Biochemist: The target is peptidyl-tRNA hydrolase: MIFIIDNNRFYRLVVAAQVGHAAVGLYQALQEKNSWREMAWRWDHAGGKKIVLQGTNMAHLLELQALAMSLSLPTKLVQDAGHTQVEPGSCTVLAIIGEEEMVNNVTGSLKLL

The starting minibinder is: SGEDERELRRLARRFRRIATRGMRITRRMLATPRTPDTQRRLREAKRLLIVALRIARELAQKFGPDEPIVAELRRMLRRFADMRREANEKHD

Co-folded model of the target and the binder:
Amino acid sequence: MIFIIDNNRFYRLVVAAQVGHAAVGLYQALQEKNSWREMAWRWDHAGGKKIVLQGTNMAHLLELQALAMSLSLPTKLVQDAGHTQVEPGSCTVLAIIGEEEMVNNVTGSLKLL
Amino acid sequence: SGEDERELRRLARRFRRIATRGMRITRRMLATPRTPDTQRRLREAKRLLIVALRIARELAQKFGPDEPIVAELRRMLRRFADMRREANEKHD
């Protein structure tokens, strides 16, 4: 499972919470169809690998989500609704799951956080 | 830099062939009801999208994302991807 955060300056606790939220949200979405449940099971039994990458901004994450969806990869986009006492800019996390080669077609040039 | 210009045009032509074919298939799938062939054609369009994406990435790496031809092809790639996503949703 790969998480891509926007590069809007964030506190570590906000990033960690949003990554957790996106992970739970994507896992829940994977329960909606039999083929997705099988994917979630395989991922979990292979060690539940999680990789966090750095995006640039919200528009970039939306482009990556659209690209992932166009390749039939499950996604979850999570945005802080502004209920925190931090800056008005929201922390956005995009979660994508898939085989490494397929996800690399979406995330190929992104750097680790 | 004559070699760079020739390679740029070569990759761009290949991209346009692949993307045009993929979008034609996808447009047909958007315009028609589901048939026994629909999933096969959507898989073909997916393969073409992956090839187009890899060419676009190579172009951006070799010539920079701001090169006018590279930017044009990135917009075409986005259009192709959007069409395919819509076709997948229609026939899901």
């Amino acid at each position: 499972m790969i998480f891509i955060i926007d590069n809007n300056r964030f506190y570590r606790l906000v990033v960690a919470a949003q990554v957790g939220h996106a992970a739970v949200g994507l896992y829940q979405a994977l329960q909606e169809k039999n083929s997705w449940r099988e994917m979630a099971w395989r991922w979990d039994h292979a060690g539940g690998k999680k990789i966090v990458l750095q995006g640039t901004n919200m528009a970039h994450l939306l482009e990556l989500q659209a690209l992932a969806m166009s390749l039939s990869l499950p996604t979850k986009l999570v945005q802080d609704a502004g209920h925190t006492q931090v800056e008005p800019g929201s922390c956005t996390v995009l979660a994508i799951i898939g085989e490494e080669e397929m996800v690399n077609n979406v995330t190929g040039s992104l750097k680790l956080l | 830099s004559g070699e760079d210009e020739r390679e740029l045009r070569r990759l761009a032509r290949r991209f346009r062939r692949i993307a045009t074919r993929g979008m034609r298939i996808t447009r047909r799938m958007l315009a028609t009801p589901r048939t026994p062939d629909t999933q096969r054609r959507l898989r073909e369009a997916k393969r073409l999208l992956i090839v187009a994406l890899r060419i676009a990435r190579e172009l951006a790496q070799k010539f920079g994302p701001d090169e006018p031809i590279v930017a044009e092809l990135r917009r075409m790639l986005r259009r192709f991807a959007d069409m395919r996503r819509e076709a997948n949703e229609k026939h899901d």

Structural biologist: Every structure and every change in binding here is a prediction rather than a measurement.

Biochemist: What does the first trial, L49H in the binder's helix 2, do?

Structural biologist: Predicted affinity is far lower. Leu49 rests against the target's Ser70 and Leu71, and with histidine the binder cannot be placed reliably. A polar ring probably suits that greasy leucine poorly. The starting design remains the template.

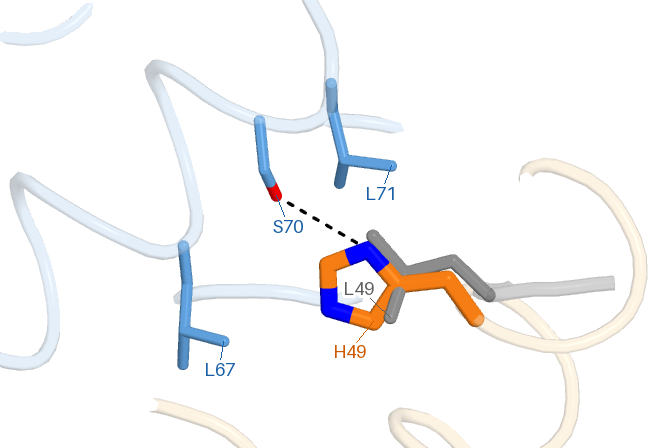
L49H near the target's Leu67, Ser70 and Leu71, with the old side chain gray, the new one orange and target residues blue. Dashes in these pictures mark polar contacts in a single prediction; some don't hold up in repeat predictions, and the text doesn't count them.

Biochemist: And L53M, one turn along?

Structural biologist: It outperforms the start in silico and becomes the template. Leu53 touches the target's Leu67 and Asn105; methionine keeps both and adds Leu71 and Val106, so its longer, flexible chain seems to fill this hydrophobic patch better. Elsewhere, the binder's Arg57 shifts from the target's Asn105 to Gly108, and its Arg78 loses a salt bridge to Glu63.

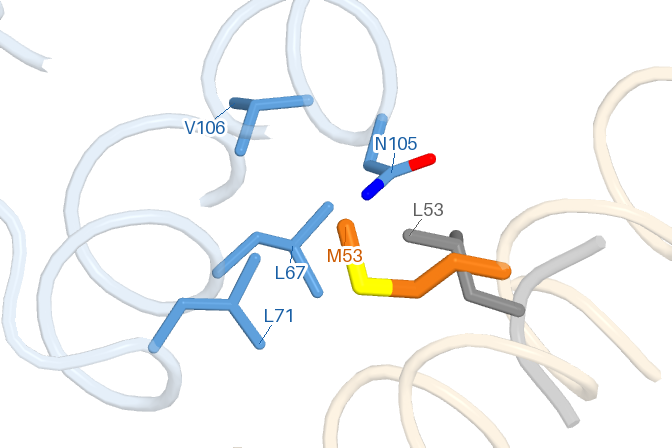
L53M with the target's Leu67, Leu71, Asn105 and Val106.

Biochemist: What about I50A, in the same helix?

Structural biologist: It is predicted to be advantageous and is carried forward. Ile50 sits against the target's Leu71 and Met102, which alanine only grazes, while the binder's Arg84 gains a hydrogen bond to the target's Ser72. Lost packing hardly explains a gain, though the smaller residue may let the helix settle differently.

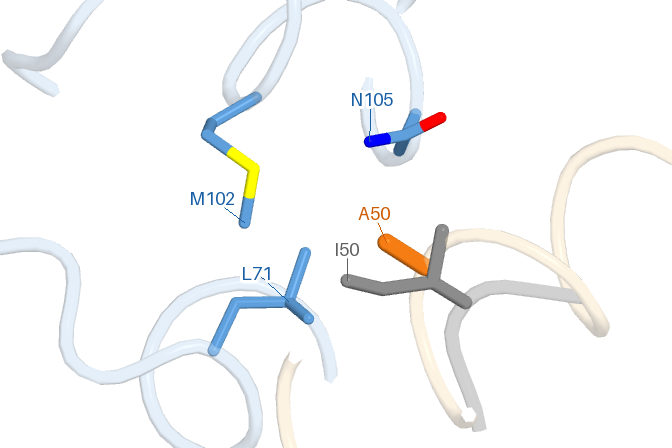
I50A with the target's Leu71, Met102 and Asn105.

Biochemist: How does R54N+D92G fare?

Structural biologist: It scores far below the template. In helix 2, Asn54 keeps arginine's hydrogen bond to the target's Asn105, and at the binder's tail, Gly92 loses only a faint contact with the target's Lys33. These contacts don't explain the drop, and neither mutation can be blamed alone.

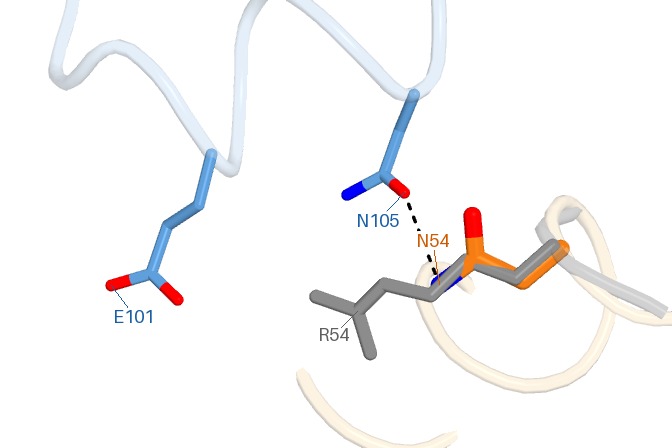
R54N with the target's Glu101 and Asn105.

Biochemist: And R85V, in helix 3?

Structural biologist: It is predicted to be tolerated, without displacing the template. Valine lies against the target's Met69 and Ser70 just as arginine does, suggesting that this contact needs no charge.

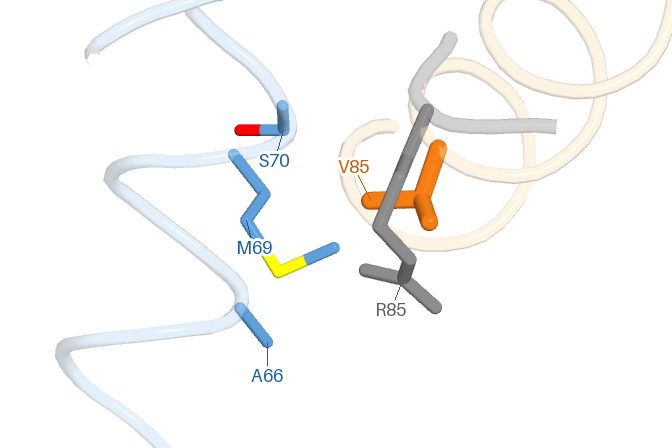
R85V with the target's Ala66, Met69 and Ser70.

Biochemist: What happens with L59M, in helix 2?

Structural biologist: Predicted affinity is about the same, so the template stays. Neither side chain makes lasting contact with the target.

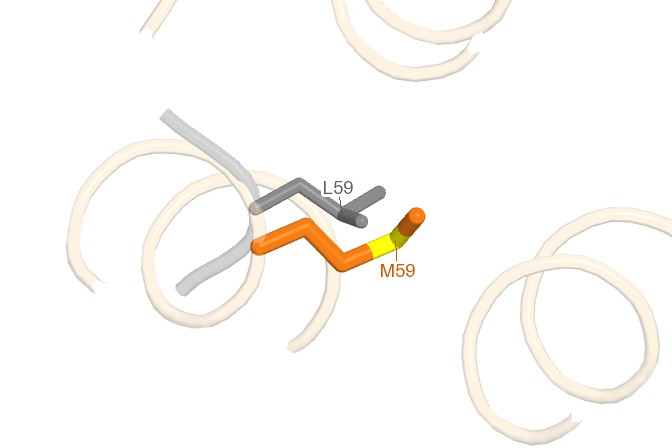
L59M, with no target residue close enough to draw.

Biochemist: What about K46L+L49I, both in helix 2?

Structural biologist: The pair is predicted to be severely damaging. In the template, Lys46 and Leu49 both lean on the target's Leu71; the variant has no dependable bound arrangement. This trial cannot separate the two mutations.

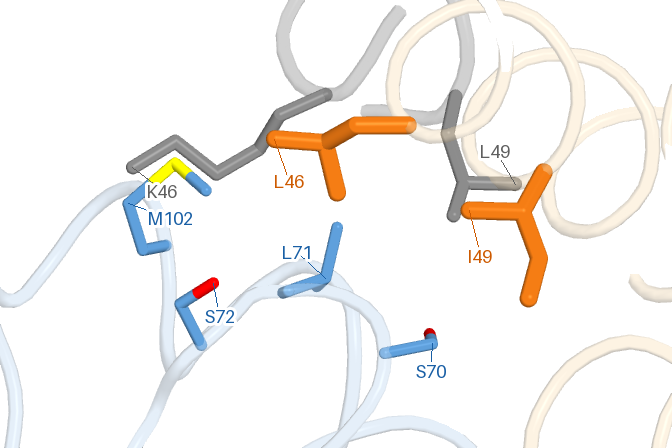
K46L+L49I with the target's Ser70, Leu71, Ser72 and Met102.

Biochemist: And M23I+L49I?

Structural biologist: It scores level with the template and is not kept. Position 23, in helix 1, has no stable target contact either way. Ile49 only brushes the target's Ser70 and Leu71, while the binder's Leu77 and Ala81 gain contact with the target's Leu67. That suggests the previous loss comes from K46L, alone or in combination.

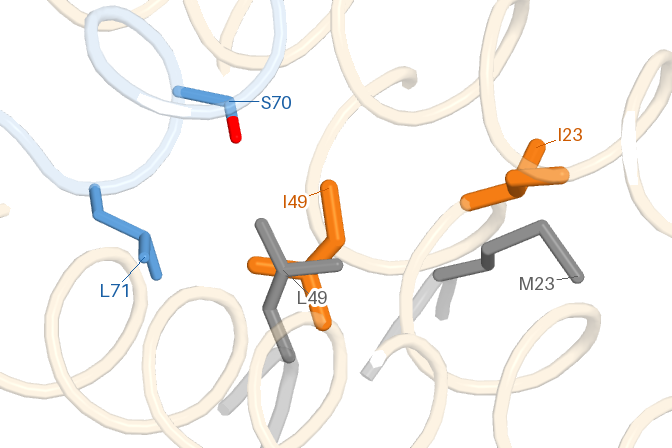
M23I+L49I with the target's Ser70 and Leu71.

Biochemist: What does L49I+A50I give?

Structural biologist: Predicted affinity is higher, and this becomes the template. Ile50 regains its packing against the target's Leu71 and Met102, while Ile49 touches more lightly than leucine. The binder's Arg57, Leu77 and Arg78 pick up the target's Ser109, Leu67 and Ala66, respectively, though the hydrogen bond to Ser72 goes. Since alanine beats isoleucine at 50 beside Leu49, the two positions appear coupled: Ile50 may fit best when its neighbour presses less on the target.

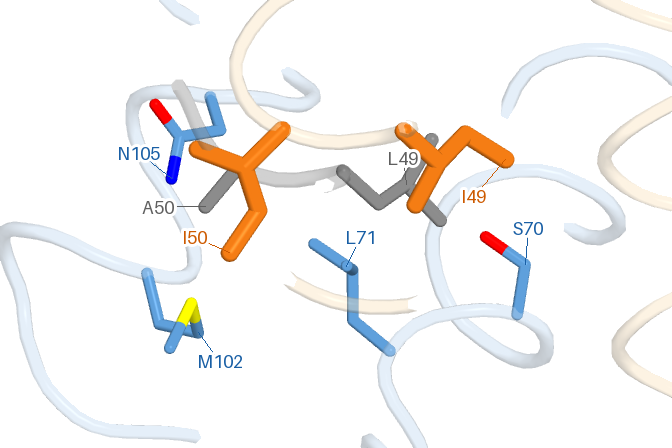
L49I+A50I with the target's Ser70, Leu71, Met102 and Asn105.

Biochemist: How about E86Q, in helix 3?

Structural biologist: It is predicted to be harmless, and the template stands. The charge disappears from a position that engages the target in neither form.

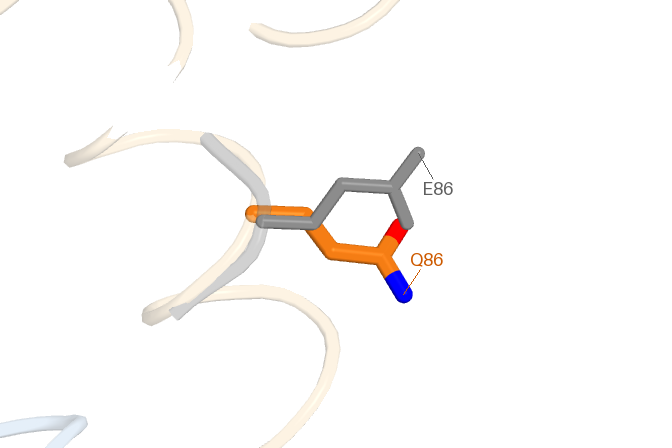
E86Q, with no target residue near enough to show.

Biochemist: And R78L, in that helix too?

Structural biologist: It matches the template in silico and is left behind. Arg78 contacts the target's Ala66, whereas leucine meets Glu63 and Leu67, perhaps an even exchange of packing.

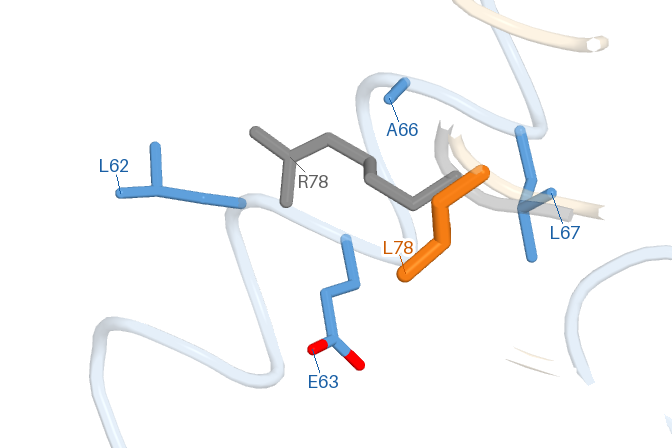
R78L with the target's Leu62, Glu63, Ala66 and Leu67.

Biochemist: What comes of K46E+R74K?

Structural biologist: Predicted affinity hardly moves, so neither is kept. Glu46 only skims the target's Leu71 and Met102, where lysine packs, and Lys74 in helix 3 loses arginine's salt bridge to the target's Glu63. The binder's Arg78 takes over that bridge, which may compensate.

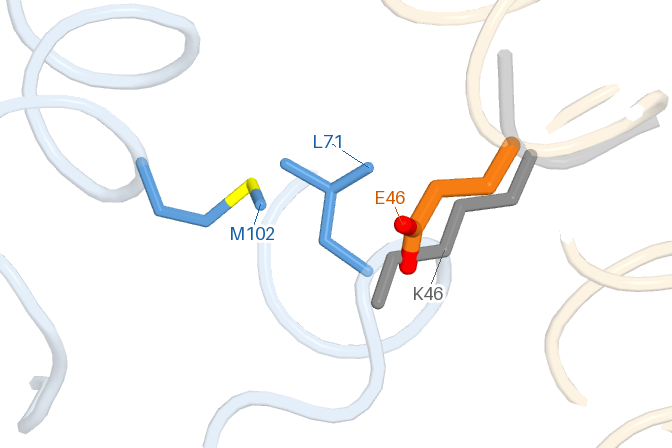
K46E with the target's Leu71 and Met102.

Biochemist: And K46A alone?

Structural biologist: It is predicted to be tolerated, with no change of template. Alanine loses the target's Met102 and scarcely reaches Leu71, while the binder's Asn88 gains a hydrogen bond to the backbone of the target's Ser70. Lysine's packing looks dispensable here, so the earlier trouble may involve leucine's particular shape.

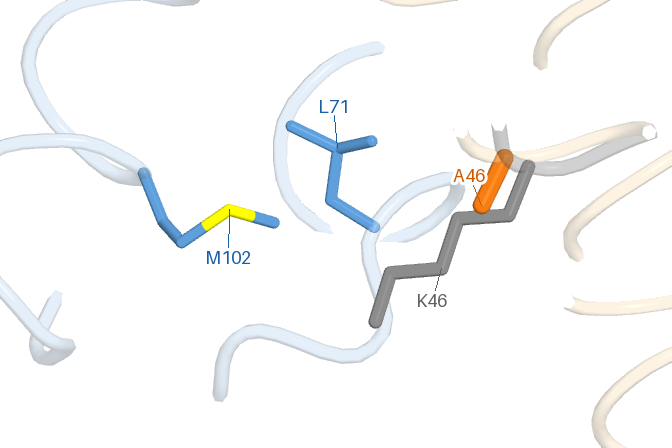
K46A with the target's Leu71 and Met102.

Biochemist: What does R84L do in helix 3?

Structural biologist: It scores alongside the template, which stays. Leucine still touches the target's Ser70 but cannot make arginine's hydrogen bond to that backbone. The binder's Asn88 supplies one instead, possibly offsetting the loss.

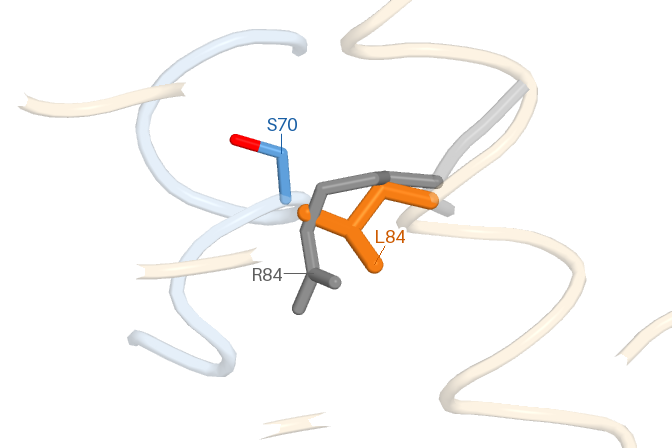
R84L with the target's Ser70.

Biochemist: And A81V, a turn earlier?

Structural biologist: It underperforms heavily in silico. Ala81 nestles against the target's Leu67, and with valine no trustworthy complex emerges. The likely reason is that the helices approach too closely to admit two more methyl groups.

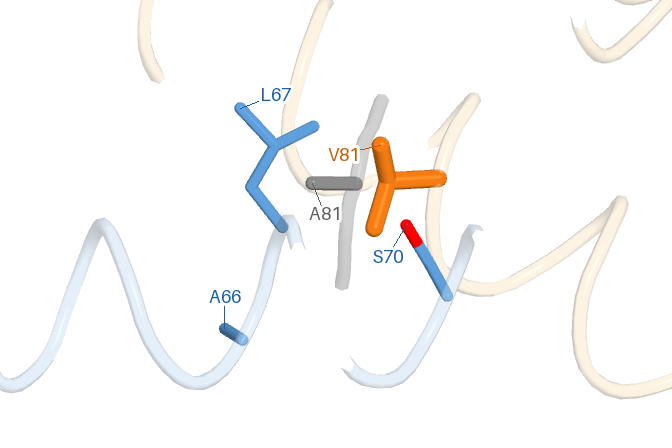
A81V with the target's Ala66, Leu67 and Ser70.

Biochemist: What about R10E, in helix 1?

Structural biologist: Predicted affinity is essentially unchanged, and the template holds. Neither residue has a persistent target contact, which probably explains why reversing the charge matters so little.

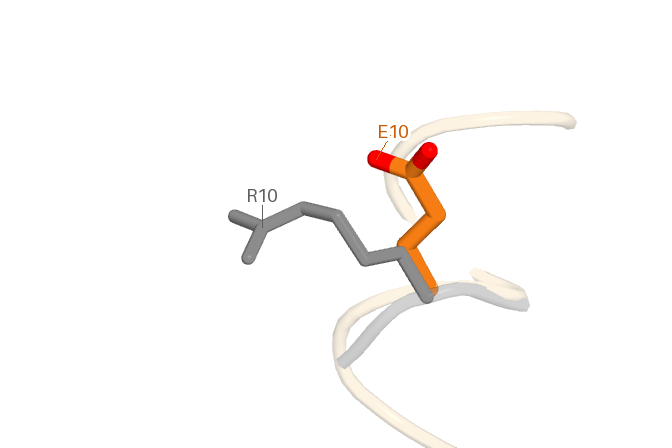
R10E, with no target residue within drawing range.

Biochemist: And I50W?

Structural biologist: It is predicted to be very harmful. Tryptophan keeps isoleucine's contacts with the target's Leu71 and Met102 and adds Glu101 and Asn105. However, the binder's Arg54 loses its hydrogen bond to Asn105, and its Arg57 leaves the target's Ser109. The bulky ring may push these neighbours out of place.

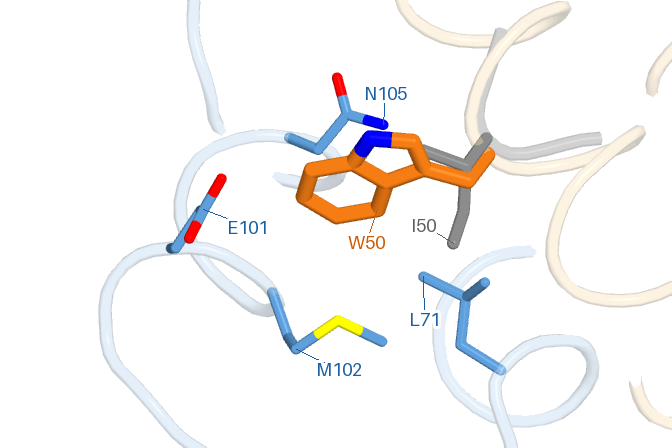
I50W with the target's Leu71, Glu101, Met102 and Asn105.

Biochemist: Which design is best overall?

Structural biologist: The one carrying L49I+L53M, with Ile50 restored, whose predicted affinity is far higher than the start's: SGEDERELRRLARRFRRIATRGMRITRRMLATPRTPDTQRRLREAKRLIIVAMRIARELAQKFGPDEPIVAELRRMLRRFADMRREANEKHD

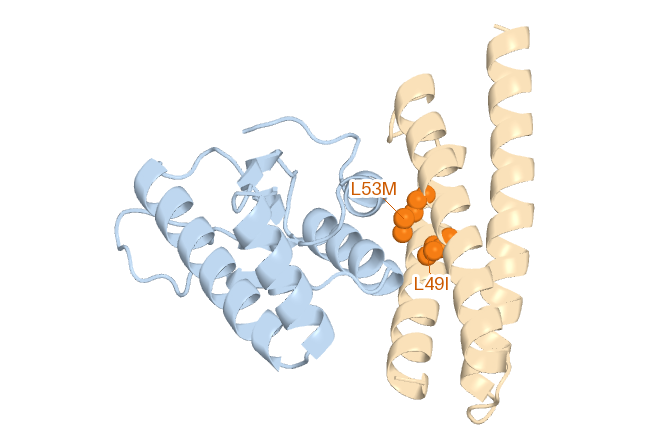
The final complex, with the target pale blue, the binder pale orange and the L49I+L53M side chains as orange spheres.

Biochemist: So what does this target want from a binder?

Structural biologist: The predictions favor closely fitted hydrophobic side chains over the target's Leu67, Leu71 and Met102. On the binder, that means flexible methionine at 53, isoleucine at 50 paired with isoleucine at 49, and a small alanine at 81, with Leu77 packing alongside.

Polar contacts surround that patch. The binder's Arg54 pairs with the target's Glu101 and Asn105 and seems worth keeping, although its only replacement comes together with D92G. Its Arg57 reaches the backbone of the target's Asn104 and the loop at Gly108 and Ser109. Binder positions 74, 78, 84 and 85 each accept the substitution tried, and 46 accepts alanine or glutamate.

The predictions disfavor histidine at 49, tryptophan at 50, valine at 81, and the pairs K46L+L49I and R54N+D92G. At the centre of this interface, fit appears to matter more than bulk.